Interviewer: The starting design is an 80-residue minibinder: NEEEEEEEELMREGRRLMAELAREMKNLPRLMAFIARRRRRNGESGDDIEEDRREIIRQEQRMARIFRKINEVLDKLLSQ

Its target is mitochondrial zinc maintenance protein 1 from Pucciniales, or possibly one domain of it: MTRSGILRHQAVKVYKQLIRLSDHYPDPSYNLAGKTRECFRSTMSRLEGIQDGTLREEELAKSISKAIFIRKEVEALIFLSRYRELKRRYGDTRHSPN

Computed backbone of the complex, before any changes:
Amino acid sequence: MTRSGILRHQAVKVYKQLIRLSDHYPDPSYNLAGKTRECFRSTMSRLEGIQDGTLREEELAKSISKAIFIRKEVEALIFLSRYRELKRRYGDTRHSPN
Amino acid sequence: NEEEEEEEELMREGRRLMAELAREMKNLPRLMAFIARRRRRNGESGDDIEEDRREIIRQEQRMARIFRKINEVLDKLLSQ
Repeated sequence: MTRSGILRHQAVKVYKQLIRLSDHYPDPSYNLAGKTRECFRSTMSRLEGIQDGTLREEELAKSISKAIFIRKEVEALIFLSRYRELKRRYGDTRHSPN
Repeated sequence: NEEEEEEEELMREGRRLMAELAREMKNLPRLMAFIARRRRRNGESGDDIEEDRREIIRQEQRMARIFRKINEVLDKLLSQ
């Protein structure tokens, strides 16, 4: 597998992970799945316009790094939203060190 | 370049907001423990119950503000 093929596989993987996470996004009014699909389409279209193969691979790698960051932020938001909901509903953590 | 610097600034702001959110999450059990302890000591006075409700609302409002700011950062990153 070429470096370009590896990077494309990574990009698809991260964007699919984001789309799957969108079902759990804490803000139901925010269309995370739609925004993610448009971001991926726009990014891939921009990269196709880059003539220099080395530069194109560098830009793809940067886009993957940004997508990974977004995924991690979304995962943290989902986790913290669920944690906050549990604490509010039950109000008691039997092992909490407060 | 300017676009790369803007993205880095957005990611730094996102990390800063996540740290602020984590701190607020730690404050919630502390607030609930304080409320429980005061009620054991003083009983369930109407003034204390109303003060507890206001403090819980303030905490929830802080959390909501942080979530909105994080959503704005993510939207900017996804819109580039």

How does the binder sit?

Designer: It lays two helices against the target. On the first, E4 and E7 form salt bridges with target K62 and K66, M11 and R15 rest on target F69, and M18, L21, M25 and L28 follow the target helix from E73 to K87. On the second, F67, I70, L74, L77 and L78 supply hydrophobic contacts, while N71 and D75 hydrogen-bond to a target loop. All structures and binding changes here are computed predictions, unconfirmed by measurement.

Interviewer: Take that as the reference, the design to beat. Is the binder mutation L78V expected to enhance or reduce affinity?

Designer: It is expected to reduce it. Near the end of the second helix, leucine touches target K35, C39 and I70. The shorter valine misses C39, and binder D75 loses its salt bridge to target K35, so reach appears to matter.

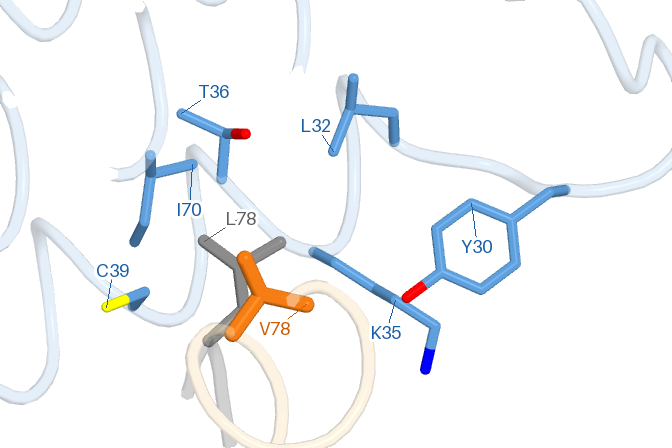
L78V, with the old side chain gray, the new one orange and target residues, including K35, C39 and I70, blue. Each close-up shows one of several predicted models, with close polar atoms joined by dashes; the text follows the consensus of the predictions, so the two can differ.

Interviewer: Describe the predicted binding consequence of L77G.

Designer: Decline, and a large one. This leucine lies against target K66, F69 and I70, and with glycine no reliable pose emerges. Glycine removes the side chain and tends to loosen helices, either of which could be responsible.

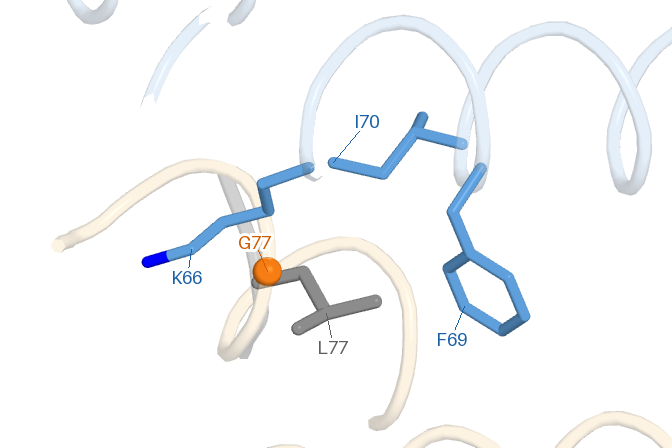
L77G beside target K66, F69 and I70.

Interviewer: Is L78F likely to make the binder stickier?

Designer: No, predicted binding is about unchanged. Phenylalanine keeps leucine's partners and adds target L32 and T36, but the wider contact brings no clear benefit. Leucine stays.

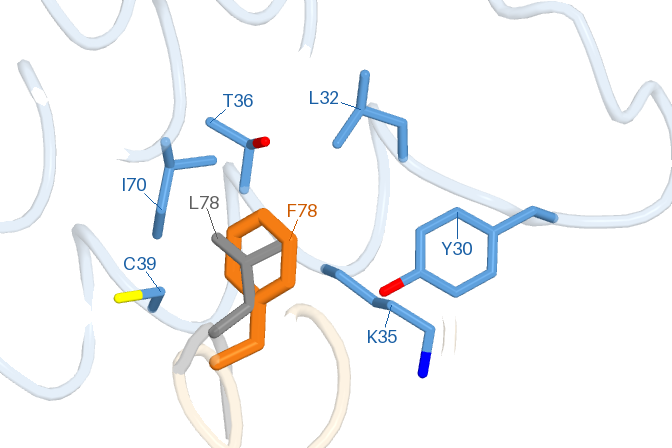
L78F among target L32, K35, T36, C39 and I70.

Interviewer: Are R15H and L78H together expected to enhance or reduce affinity?

Designer: They are expected to reduce it sharply. The binder has no dependable placement, where before R15 rested on target F69 and L78 on the patch around target C39. Histidine may be too polar for that patch, but either mutation could be to blame.

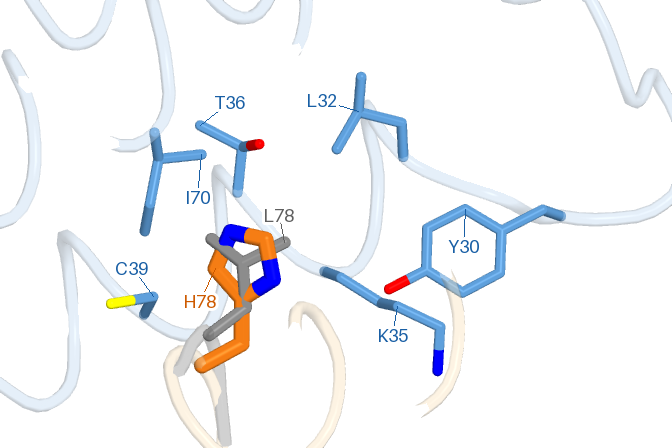
L78H with target K35, C39 and I70.

Interviewer: What is the predicted effect of N71I?

Designer: Improvement, and this design becomes the reference. On the second helix, asparagine hydrogen-bonds to target loop residues Y25 and D27. Isoleucine gives up those bonds and keeps contact with Y25. The contacts alone don't explain the gain.

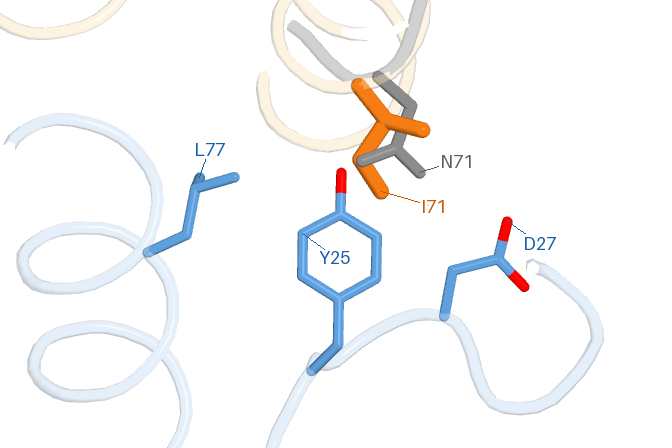
N71I near target Y25, D27 and L77.

Interviewer: Is adding M25N likely to make the binder stickier?

Designer: Yes, it is predicted to be stickier, so the reference now carries N71I and M25N. The first-helix methionine touches target L80, Y83 and R84, while asparagine keeps L80 and Y83. A smaller polar side chain may sit more comfortably beside the charged R84, though that is an inference.

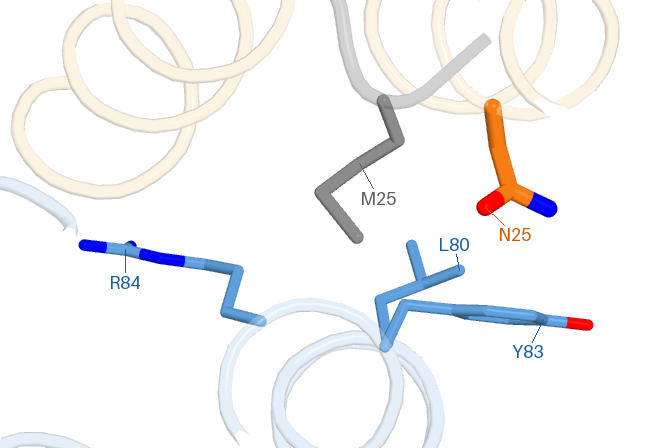
M25N beside target L80, Y83 and R84.

Interviewer: Should we expect L74F to enhance or reduce affinity?

Designer: Expect a large reduction. Leucine sits within the second helix's binding face, against target I70 and E73. Phenylalanine leaves I70 and reaches target Y25, V74 and L77, while binder F67 loses target L80 and S81. The bulkier ring probably disturbs the neighbouring fit.

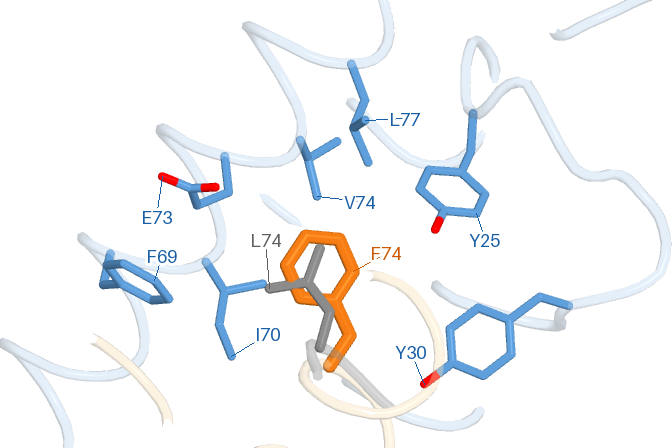
L74F among target Y25, I70, E73, V74 and L77.

Interviewer: What is the prediction for A64D with L78H?

Designer: Decline, a steep one. In the reference, binder A64 has no lasting target contact and L78 touches target C39 and I70. The variant cannot be placed with confidence. L78H is now common to two poor designs, which makes it suspect, but neither isolates it.

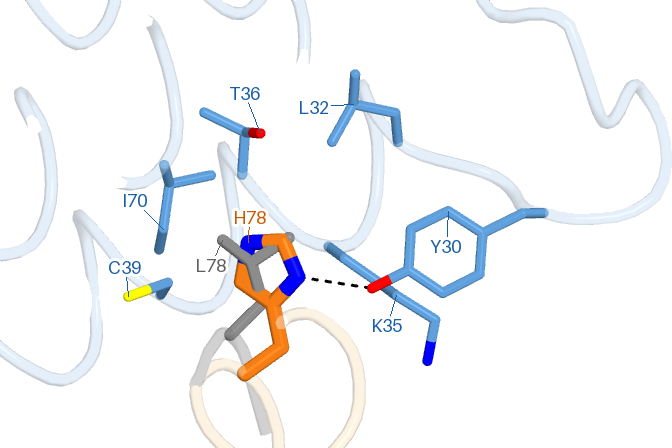
L78H near target K35, C39 and I70.

Interviewer: Is the reversal I71N likely to make the binder stickier?

Designer: No, modelled binding is about the same, and I71 stays. Here isoleucine only grazes target Y25, D27 and L77, while asparagine restores a hydrogen bond to Y25. Isoleucine's earlier advantage doesn't reappear with M25N present, so it may depend on context.

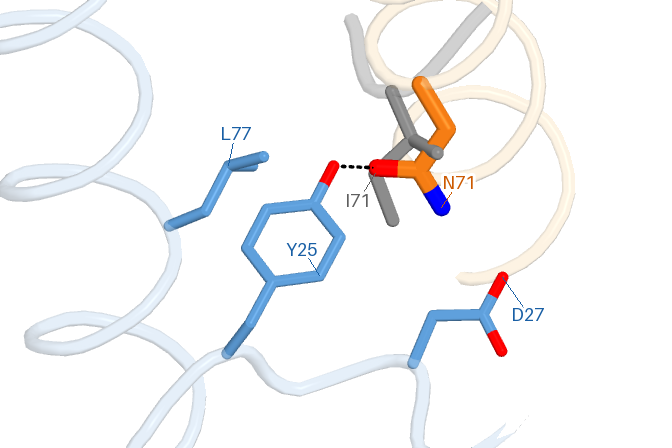
I71N beside target Y25, D27 and L77.

Interviewer: Is M11I with L74F expected to raise or lower affinity?

Designer: It is expected to lower it greatly. Binder M11 normally meets target F69, and L74 meets target I70 and E73, but this pair yields no trustworthy pose. L74F is damaging by itself and could account for that, leaving the effect of M11I unknown.

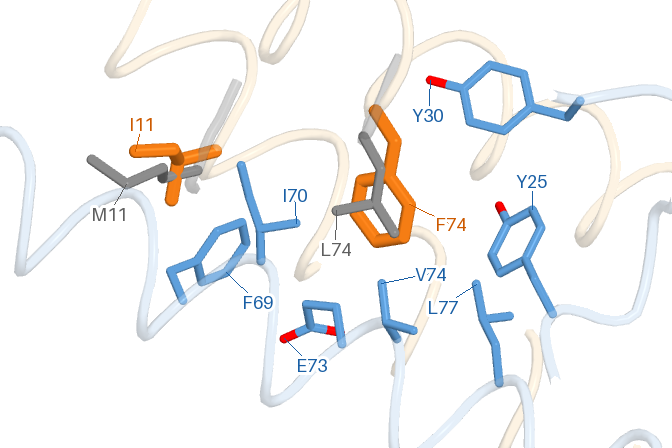
L74F and M11I with target Y25, F69, I70 and E73.

Interviewer: Sum up the predicted binding change for R53E.

Designer: None, so it isn't kept. This second-helix position makes no steady target contact with either side chain, which probably explains why reversing its charge matters so little.

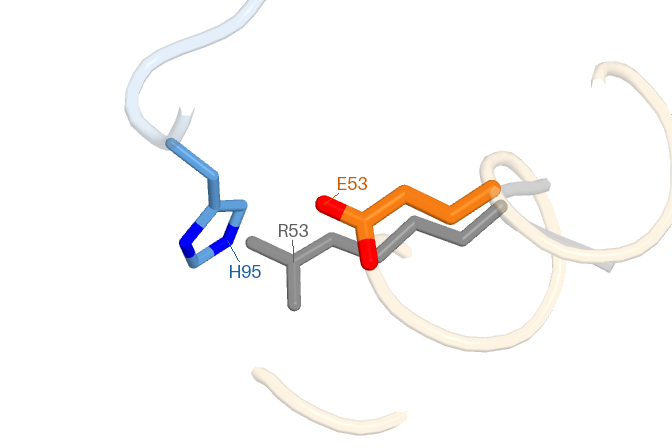
R53E and target H95, with the old binder laid onto the new pose.

Interviewer: Would E4L be likely to make the binder stickier?

Designer: No, it is predicted to be about as sticky as before. Near the binder's start, glutamate pairs with target K62 but also lies close to the like-charged target E59. Leucine removes both the attraction and the repulsion, which may cancel out. E4 remains.

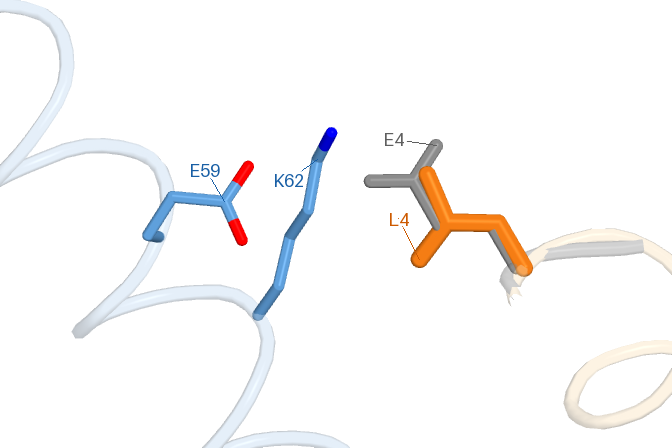
L4 in place of E4 (E4L), with target E59 and K62.

Interviewer: Is L77Q expected to enhance or reduce affinity?

Designer: It is expected to do neither, and the reference keeps leucine. Glutamine stops packing against target K66 and F69, but retains target I70 and makes a backbone hydrogen bond to K66. Binder M18 also picks up target F69 and K72. Set beside glycine, this suggests that a helix-friendly side chain of some length is enough.

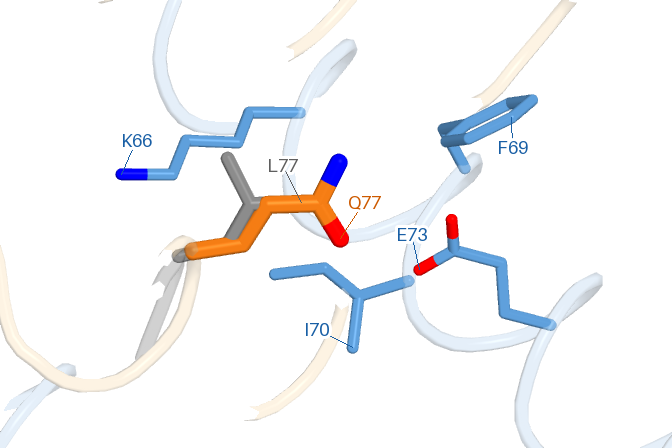
L77Q among target K66, F69, I70 and E73.

Interviewer: Give me a word for the predicted effect of E4D with L78F.

Designer: Decline. Aspartate preserves the salt bridge to target K62, and phenylalanine again adds target L32 and T36. However, binder F67 loses target L80 and S81, as it does with L74F. That loss may matter, but this design cannot separate the two mutations.

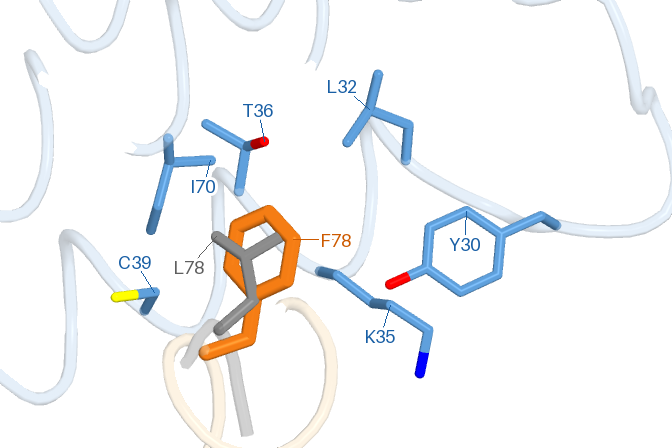
L78F beside target L32, K35, T36, C39 and I70.

Interviewer: Is R15Q likely to give a stickier binder?

Designer: No, computed binding hardly moves, so R15 stays. Both side chains lean on target F69 from the first helix, suggesting that this contact uses their hydrocarbon portions and needs no positive charge.

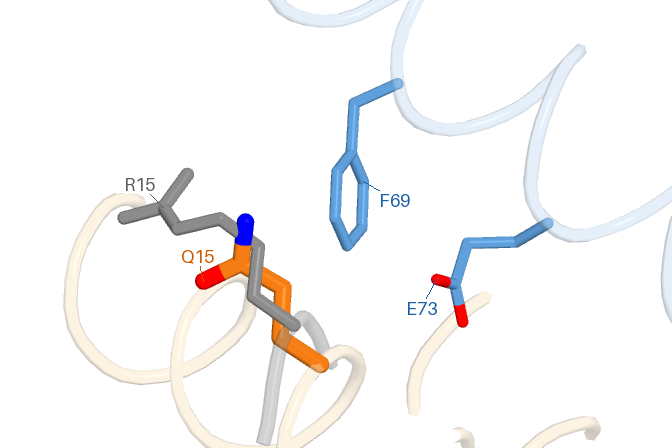
R15Q near target F69 and E73.

Interviewer: Are A22R and P29F together expected to enhance or reduce affinity?

Designer: They are expected to enhance it, and both join the reference. Neither original first-helix residue holds a steady target contact. Now R22 brushes target A76 and L80, and F29 lies against target K87. A ring can pack along lysine's hydrocarbon stem, and replacing proline may steady the helix, but neither mutation can be credited alone.

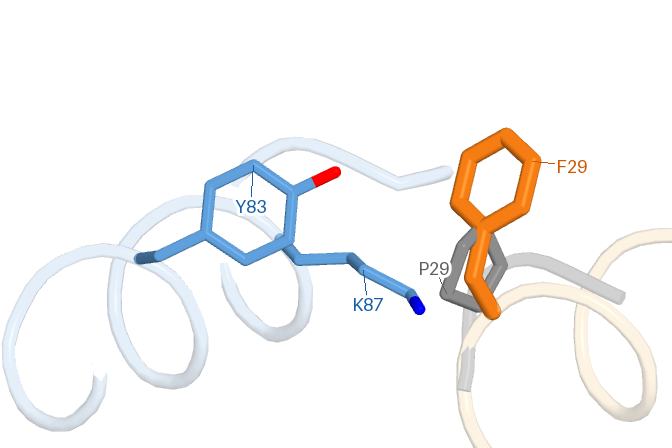
P29F with target Y83 and K87, the old binder overlaid on the new pose.

Interviewer: What binding change is predicted for A33D?

Designer: None, and alanine is retained. Although it is about a helical turn beyond binder F29, neither residue engages the target consistently, so the new charge probably has little to act on.

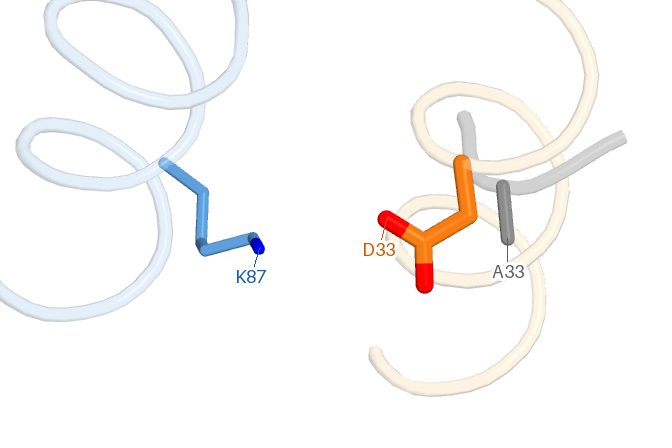
A33D and target K87, with the old binder laid onto the new pose.

Interviewer: Is L78F alone likely to make the current reference stickier?

Designer: No, it is predicted to be less sticky. The ring adds target L32, K35 and T36 to leucine's partners, target C39 and I70, but binder S79 loses its hydrogen bond to K35. That may be why a mutation that is neutral in the starting design carries a cost here.

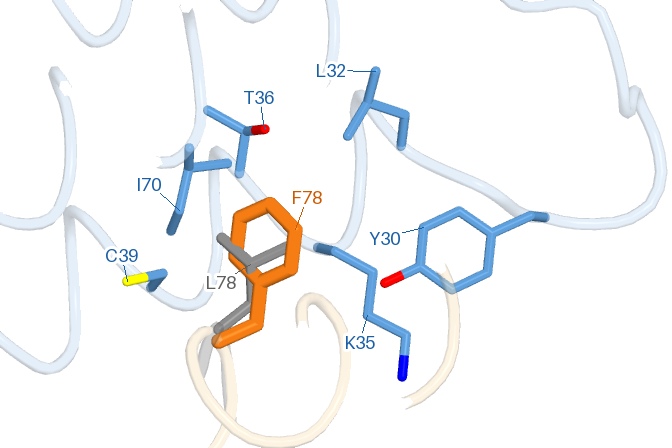
L78F with target L32, K35, T36, C39 and I70.

Interviewer: Which design comes out best overall?

Designer: The one carrying A22R, M25N, P29F and N71I. It is predicted to bind far better than the start, with a confidently modelled interface: NEEEEEEEELMREGRRLMAELRRENKNLFRLMAFIARRRRRNGESGDDIEEDRREIIRQEQRMARIFRKIIEVLDKLLSQ

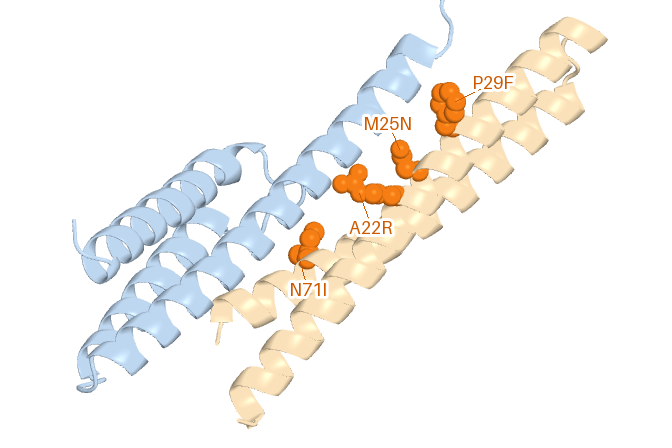
The final complex, with the target pale blue, the binder pale orange and the side chains changed by A22R, M25N, P29F and N71I as orange spheres.

Interviewer: What does this target want from a binder?

Designer: The predictions favor a largely hydrophobic face along the target helix from F69 to K87. Binder M11, M18 and L21 provide one side, and F67, I70, L74, L77 and L78 the other. Around them, binder E7, E60 and D75 pair with target K66, R88 and K35, respectively. Most of these roles rest on modelled contacts alone.

The clearest preferences are near the end of the second helix: leucine at binder positions 74 and 78, and leucine or glutamine at 77. On the first helix, the predictions favor asparagine at 25, and arginine at 22 together with phenylalanine at 29. Isoleucine at 71 helps in one background only, while 4, 15, 33 and 53 tolerate the single mutations tried.

They argue against glycine at 77, phenylalanine at 74, and valine, phenylalanine or possibly histidine at 78. At 74 and 78, a larger side chain touches more of the target without improving predicted binding, so the fit of its neighbours deserves as much attention as its own contacts.